Student: The target is a histidine kinase from Alphaproteobacteria, and the site mixes acidic side chains, which favor water, with aromatic rings, which favor burial. How does a nanobody accommodate both?

The target sequence is: MYVTVHIVEDDFGVSDALSILVEGMGHEAVVYPDAESFFEGEPPVSGDLVIVDLGLPGVSGAQVVRWLGEFRDPPKVIVISGQPGNRLREMLSGINPFAFLRKPLSEEELAPYL

The starting nanobody is: QWQLVESGGGLVQAGGSLRLSCTASGRVSDSNGFGWYRQTAGNEREWVAFINSRGNTLYADSVKGRFTISRDNAKNTVYLQMNSLKPEDTAVYYCARAELDRRTRTVRRYWGQGTPVTVSS

Tutor: All structures and binding effects here are computed, not measured, and may be mistaken. Numbering runs sequentially along each chain, without an antibody scheme. Initially, the binder's Gly33, Tyr37, Phe50, Ala98 and Arg109 surround target Glu40, while its Leu58 and Asn56 meet target Phe39 and Phe71, respectively. The best design so far serves as the template for each mutant.

Student: If we change binder Ser31 to Arg and Phe34 to Tyr, does it hold the target any differently?

Tutor: Yes, it is predicted to hold on better. In CDR1, Ser31 merely rests against target Glu42, whereas Arg31 adds a salt bridge. Binder position 34 only grazes target Glu40 with either ring. Elsewhere, binder Phe50 trades target Glu36 for Trp67, and binder Arg109 loses its bridge to Glu40. The new charge pair plausibly helps, though the changes are not separated. Both enter the template.

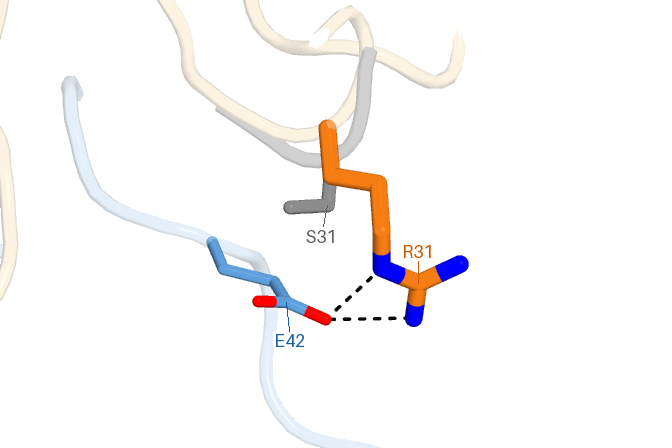
Binder Ser31 to Arg beside target Glu42, with the old side chain gray, the new one orange and the target blue. Dashes in these pictures mark polar contacts in a single prediction; the text goes by what most predictions agree on, which may be fewer bonds.

Student: Does binding rise after Leu58 to Trp and Thr106 to Phe?

Tutor: No, predicted binding falls sharply. Leu58 in CDR2 lies against target Phe39, and Thr106 in CDR3 skims target Val31 and Pro33. The mutant has no reliable docked arrangement, so crowding by either new ring is only a guess.

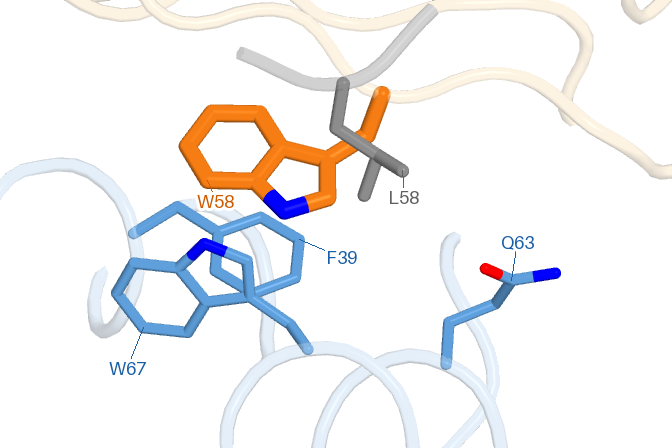
Binder Leu58 to Trp near target Phe39, Gln63 and Trp67.

Student: Is the mutant with Phe50 to Trp and Asn52 to Trp a stronger binder than the template?

Tutor: No, it is predicted to be far weaker. Binder Phe50 contacts target Phe39, Glu40 and Trp67, and binder Asn52 meets target Pro43 and Trp67. Two indoles may be too bulky for this shared space, but the mutant's placement is too uncertain to tell.

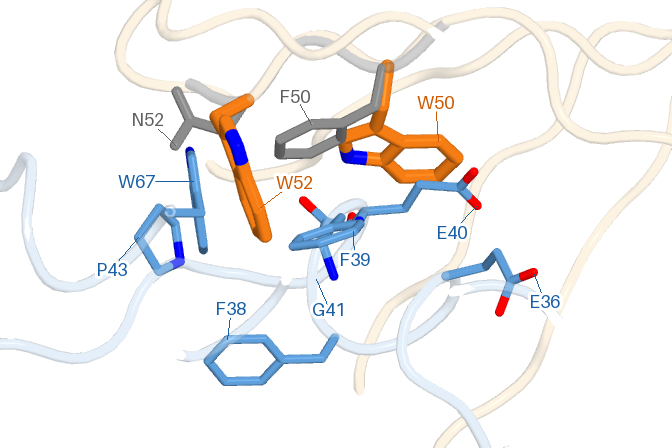
Binder Phe50 to Trp and Asn52 to Trp, overlaid on the template's pose, near target Phe39, Glu40, Pro43 and Trp67.

Student: With Ala98 to Gly and Thr106 to Trp, does the hold differ?

Tutor: Yes, the modelled hold improves. In CDR3, Ala98 leans on target Glu40, whereas Gly98 forms a backbone-to-backbone hydrogen bond with it, perhaps because losing the methyl allows a closer approach. Trp106 covers target Phe12, Ser15, Val31 and Pro33, where threonine only brushes the last two. Binder Gly33 also gains a backbone bond to target Gly41. Either change could be responsible, and both carry forward.

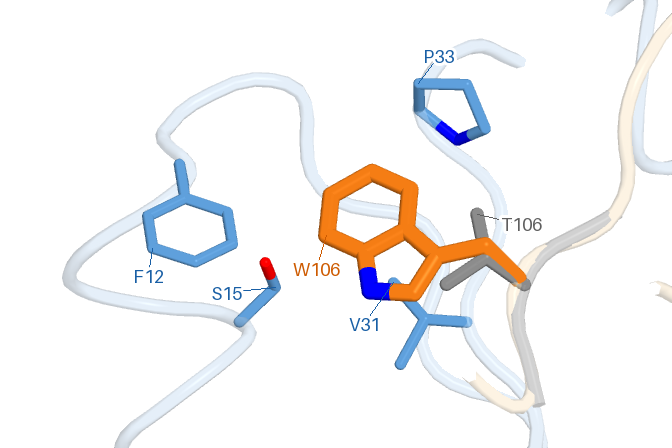
Binder Thr106 to Trp with target Phe12, Ser15, Val31 and Pro33.

Student: Does binding rise after Ala96 to Tyr and Val107 to Ile?

Tutor: No, it is predicted to fall steeply. Binder Ala96 sits at the edge of target Glu40. Binder Val107 pairs its backbone with target Val31 and nestles against target Tyr32 and Ser37. Extra bulk might disturb this fit, but no dependable complex emerges to show how.

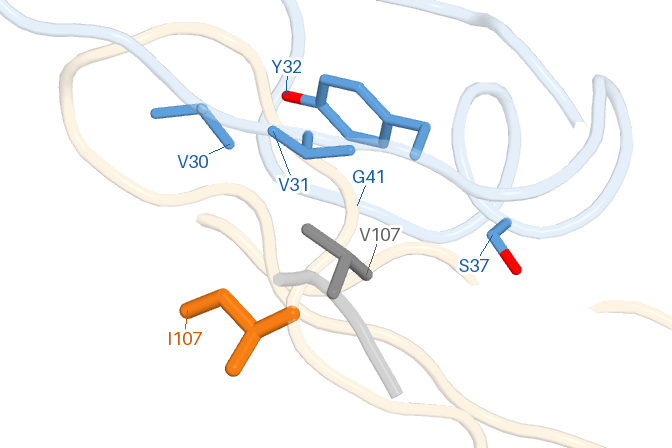
Binder Val107 to Ile, overlaid on the template's pose, near target Val31, Tyr32 and Ser37.

Student: Is Gly35 to Pro with Phe50 to Tyr stronger than the template?

Tutor: No, it is computed to be much weaker, with no settled binding mode. Binder Gly35 lies just within reach of target Glu40, and binder Phe50 presses on target Phe39 and Glu40. Proline could distort the binder's strand, or the added hydroxyl could be costly to bury.

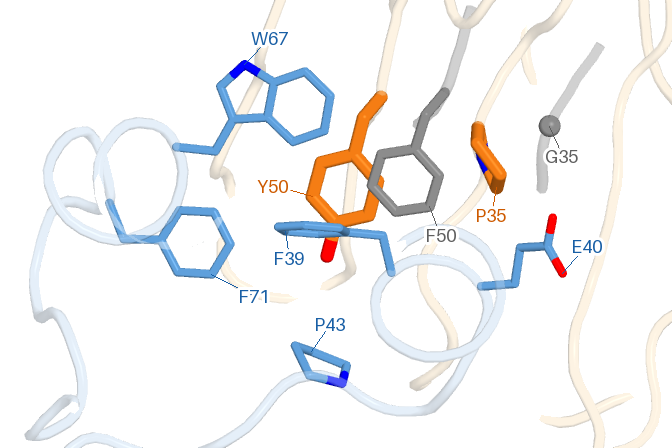
Binder Gly35 to Pro and Phe50 to Tyr near target Phe39, Glu40 and Trp67.

Student: If we swap Gly33 to Tyr and Phe50 to Lys, does the grip change?

Tutor: Yes, the predicted grip is far poorer. In the template, Gly33 bonds to the backbones of target Glu40 and Gly41, while Phe50 covers target Phe39 and Glu40. The mutant cannot be placed reliably. A ring at 33 might block the backbone approach, and lysine lacks phenylalanine's flat face.

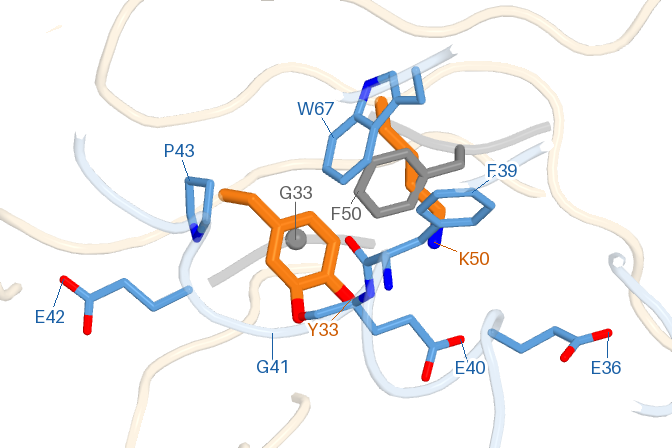
Binder Gly33 to Tyr and Phe50 to Lys near target Phe39, Glu40 and Gly41.

Student: Does binding go up with Asn32 to His and Arg54 to Leu?

Tutor: No, it goes down in the prediction. Binder His32 rests on target Glu42, which asparagine hardly reaches, and binder Leu54 keeps arginine's contact with target Pro43. These contacts don't explain the decline.

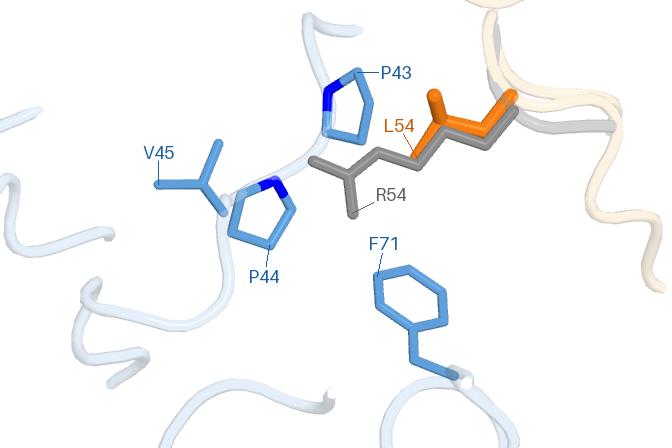
Binder Arg54 to Leu near target Pro43, Pro44, Val45 and Phe71.

Student: Is Arg54 to Tyr, together with Trp106 to Thr, stronger than the template?

Tutor: Yes, it is predicted to be stronger. Where binder Arg54 meets only target Pro43, Tyr54 also reaches target Phe71 and hydrogen-bonds to the backbone of target Pro44. A ring with a polar tip seems well suited to that patch. Binder Thr106 retains target Val31 and Pro33 but gives up Phe12 and Ser15, so tryptophan's wider reach appears dispensable. Both changes join the template.

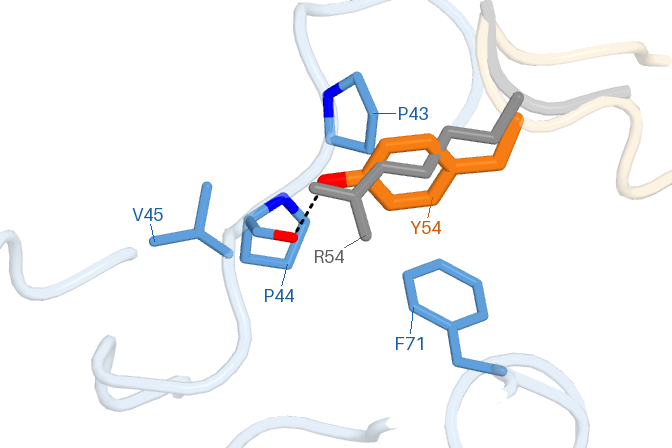
Binder Arg54 to Tyr near target Pro43, Pro44, Val45 and Phe71.

Student: Does binding rise after Asn52 to Asp and Thr106 to Ser?

Tutor: No, computed binding drops a long way. Binder Asp52 still touches target Trp67, but brings negative charge toward an acidic target. Binder Ser106, lacking threonine's methyl, scarcely reaches target Val31 and Pro33. Either could hurt. The binder also loses Tyr54's bond to target Pro44 and Asn56's contact with target Phe71.

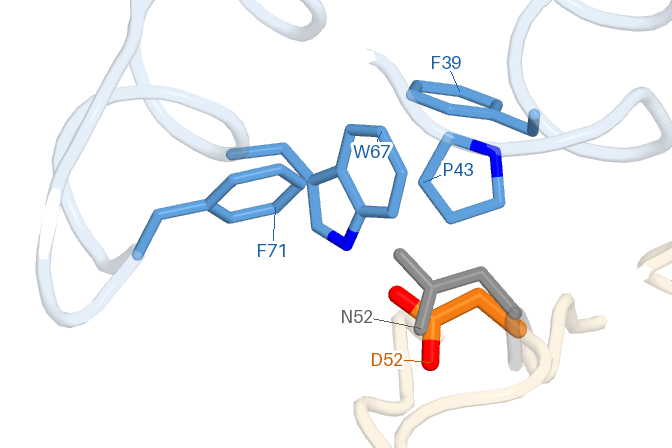
Binder Asn52 to Asp among target Phe39, Pro43, Trp67 and Phe71.

Student: Do Tyr34 to Phe and Tyr54 to Gly alter the hold?

Tutor: Yes, the binder is expected to lose hold. Its position 34 stays marginal to target Glu40, while Gly54 keeps none of tyrosine's contacts with target Pro43, Pro44 and Phe71. That missing ring is the likelier cause, although it is not tested alone.

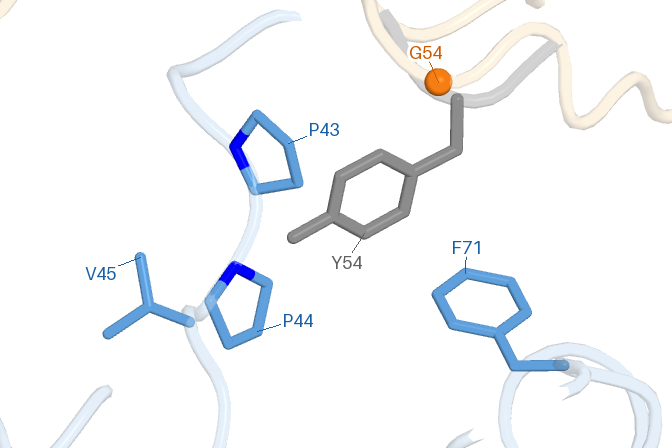
Binder Tyr54 to Gly near target Pro43, Pro44, Val45 and Phe71.

Student: Is the mutant with Asn56 to Lys and Ala96 to Asn stronger?

Tutor: No, it is modelled as far weaker. Binder Asn56 lies against target Trp67 and Phe71, and binder Ala96 borders target Glu40. A long charged chain may suit those rings poorly, or asparagine may crowd position 96. Without a trustworthy structure, neither idea can be checked.

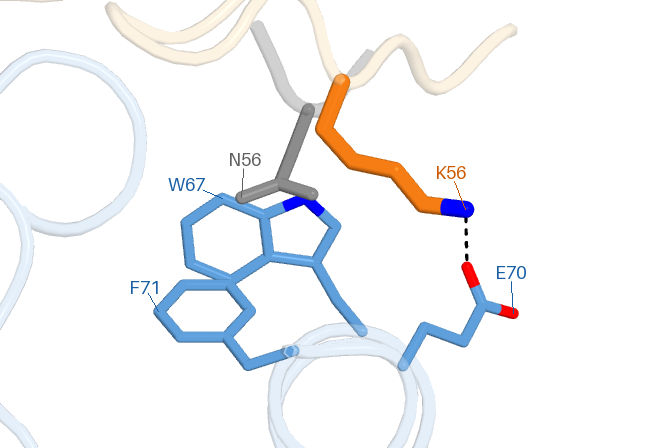
Binder Asn56 to Lys near target Trp67, Glu70 and Phe71.

Student: If we change Arg31 to Val and Phe50 to Lys, does it hold differently?

Tutor: Yes, it loses much of its predicted hold. Binder Val31 still touches target Glu42 but cannot form the salt bridge. Binder Lys50 keeps contact with target Glu36 and Phe39, and replaces packing against Glu40 with a salt bridge. That new pair apparently cannot make up for losing both the ring and the arginine.

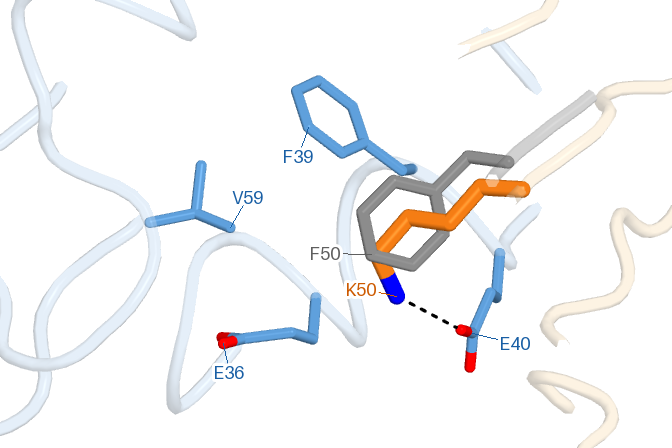
Binder Phe50 to Lys with target Glu36, Phe39, Glu40 and Val59.

Student: Does binding rise after Asn32 to Ser and Gly33 to Thr?

Tutor: No, predicted binding falls heavily, and the mutant's position on the target is unresolved. Binder Asn32 only skirts target Glu40, Gly41 and Glu42, while binder Gly33 bonds to the backbones of the first two. Threonine's branched side chain could hold those backbones apart, as suspected for tyrosine, though neither is tried alone.

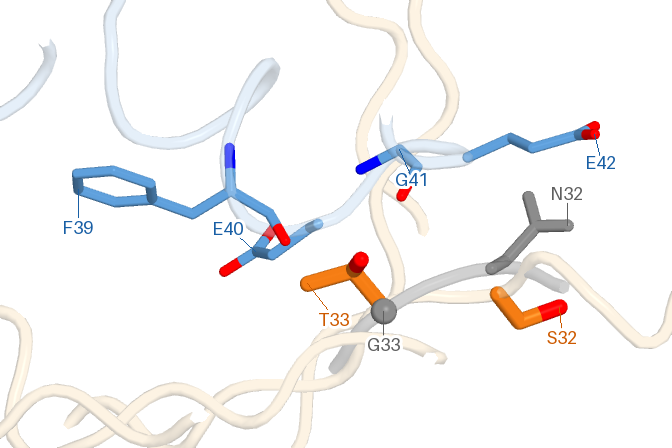
Binder Asn32 to Ser and Gly33 to Thr, overlaid on the template's pose, near target Glu40, Gly41 and Glu42.

Student: Is Phe50 to Lys with Asn52 to Phe stronger than the template?

Tutor: No, it is predicted to be far weaker. Binder Lys50 bridges to target Glu40 but loses the ring's packing on Glu36, Phe39 and Glu40. Binder Phe52 keeps target Trp67 and adds Phe39. Despite new hydrogen bonds elsewhere, the binder loses Arg31's salt bridge, Gly33's bond to target Gly41 and Tyr54's bond to target Pro44, suggesting a shifted fit.

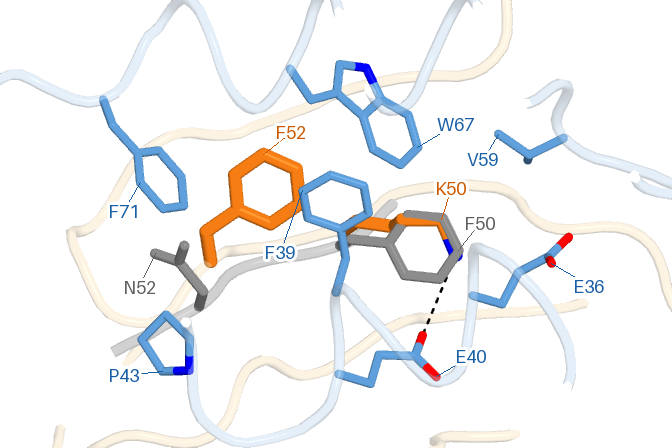
Binder Phe50 to Lys and Asn52 to Phe near target Glu36, Phe39, Glu40 and Trp67.

Student: With Asn52 to Gln and Gly98 to Lys, does the hold change?

Tutor: Yes, the computed hold is much poorer, and no convincing complex forms. In the template, Asn52 rests on target Trp67 and Gly98 pairs its backbone with target Glu40. Lysine's charge looks complementary, but its bulk may prevent that approach, or glutamine may be too long at 52.

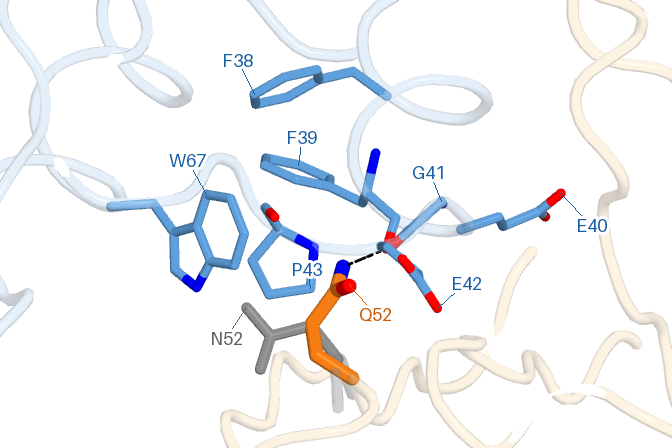
Binder Asn52 to Gln near target Phe39, Glu40, Pro43 and Trp67.

Student: Does binding go up after Tyr54 to Phe and Ala96 to Asn?

Tutor: No, it is predicted to drop sharply. Binder Phe54 leaves target Pro43, Pro44 and Phe71 and only grazes Glu40, while binder Asn96 loses alanine's faint contact with Glu40. Binder Gly33's bond to target Gly41 also disappears. The binder seems to shift, whether from the missing hydroxyl or the larger residue at 96.

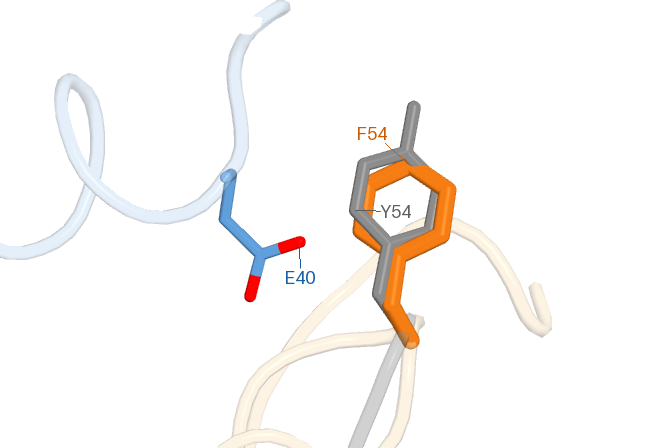
Binder Tyr54 to Phe near target Glu40, with the template overlaid on the mutant's pose.

Student: Which design ranks highest, and what does this target want from a binder?

Tutor: The best carries Ser31 to Arg, Phe34 to Tyr, Arg54 to Tyr and Ala98 to Gly, with threonine back at 106. It is predicted to bind far better than the start, with a confidently modelled interface.

Its sequence is: QWQLVESGGGLVQAGGSLRLSCTASGRVSDRNGYGWYRQTAGNEREWVAFINSYGNTLYADSVKGRFTISRDNAKNTVYLQMNSLKPEDTAVYYCARGELDRRTRTVRRYWGQGTPVTVSS

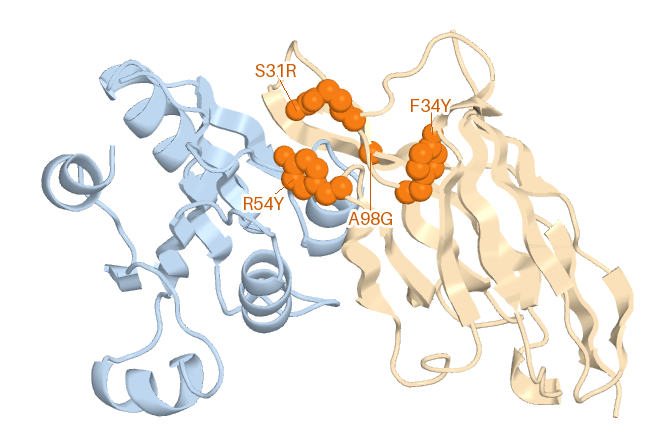
The final complex, with the target pale blue, the binder pale orange and the side chains that differ from the start as orange spheres.

Tutor: The predictions favor glycines at binder positions 33 and 98, whose backbones bond to target Glu40, with binder Tyr37 and Phe50 closing around that glutamate. They favor arginines at 31, 105 and 109 opposite target Glu42, Glu23 and Asp34, respectively. On the aromatic side, binder Phe50 and Leu58 cover target Phe39, compact neutral asparagines at 52 and 56 meet target Trp67, and binder Tyr54 offers a ring to target Pro43 and Phe71 and a hydrogen bond to Pro44. Binder Thr106 and Val107 lie along the strand at target Val31.

The predictions disfavor larger residues at binder positions 33, 35, 96 and 98, replacing Phe50 even for a salt bridge, bulk or negative charge at 52, and trimming Tyr54. Since every mutant pairs two changes, each of these preferences remains an inference.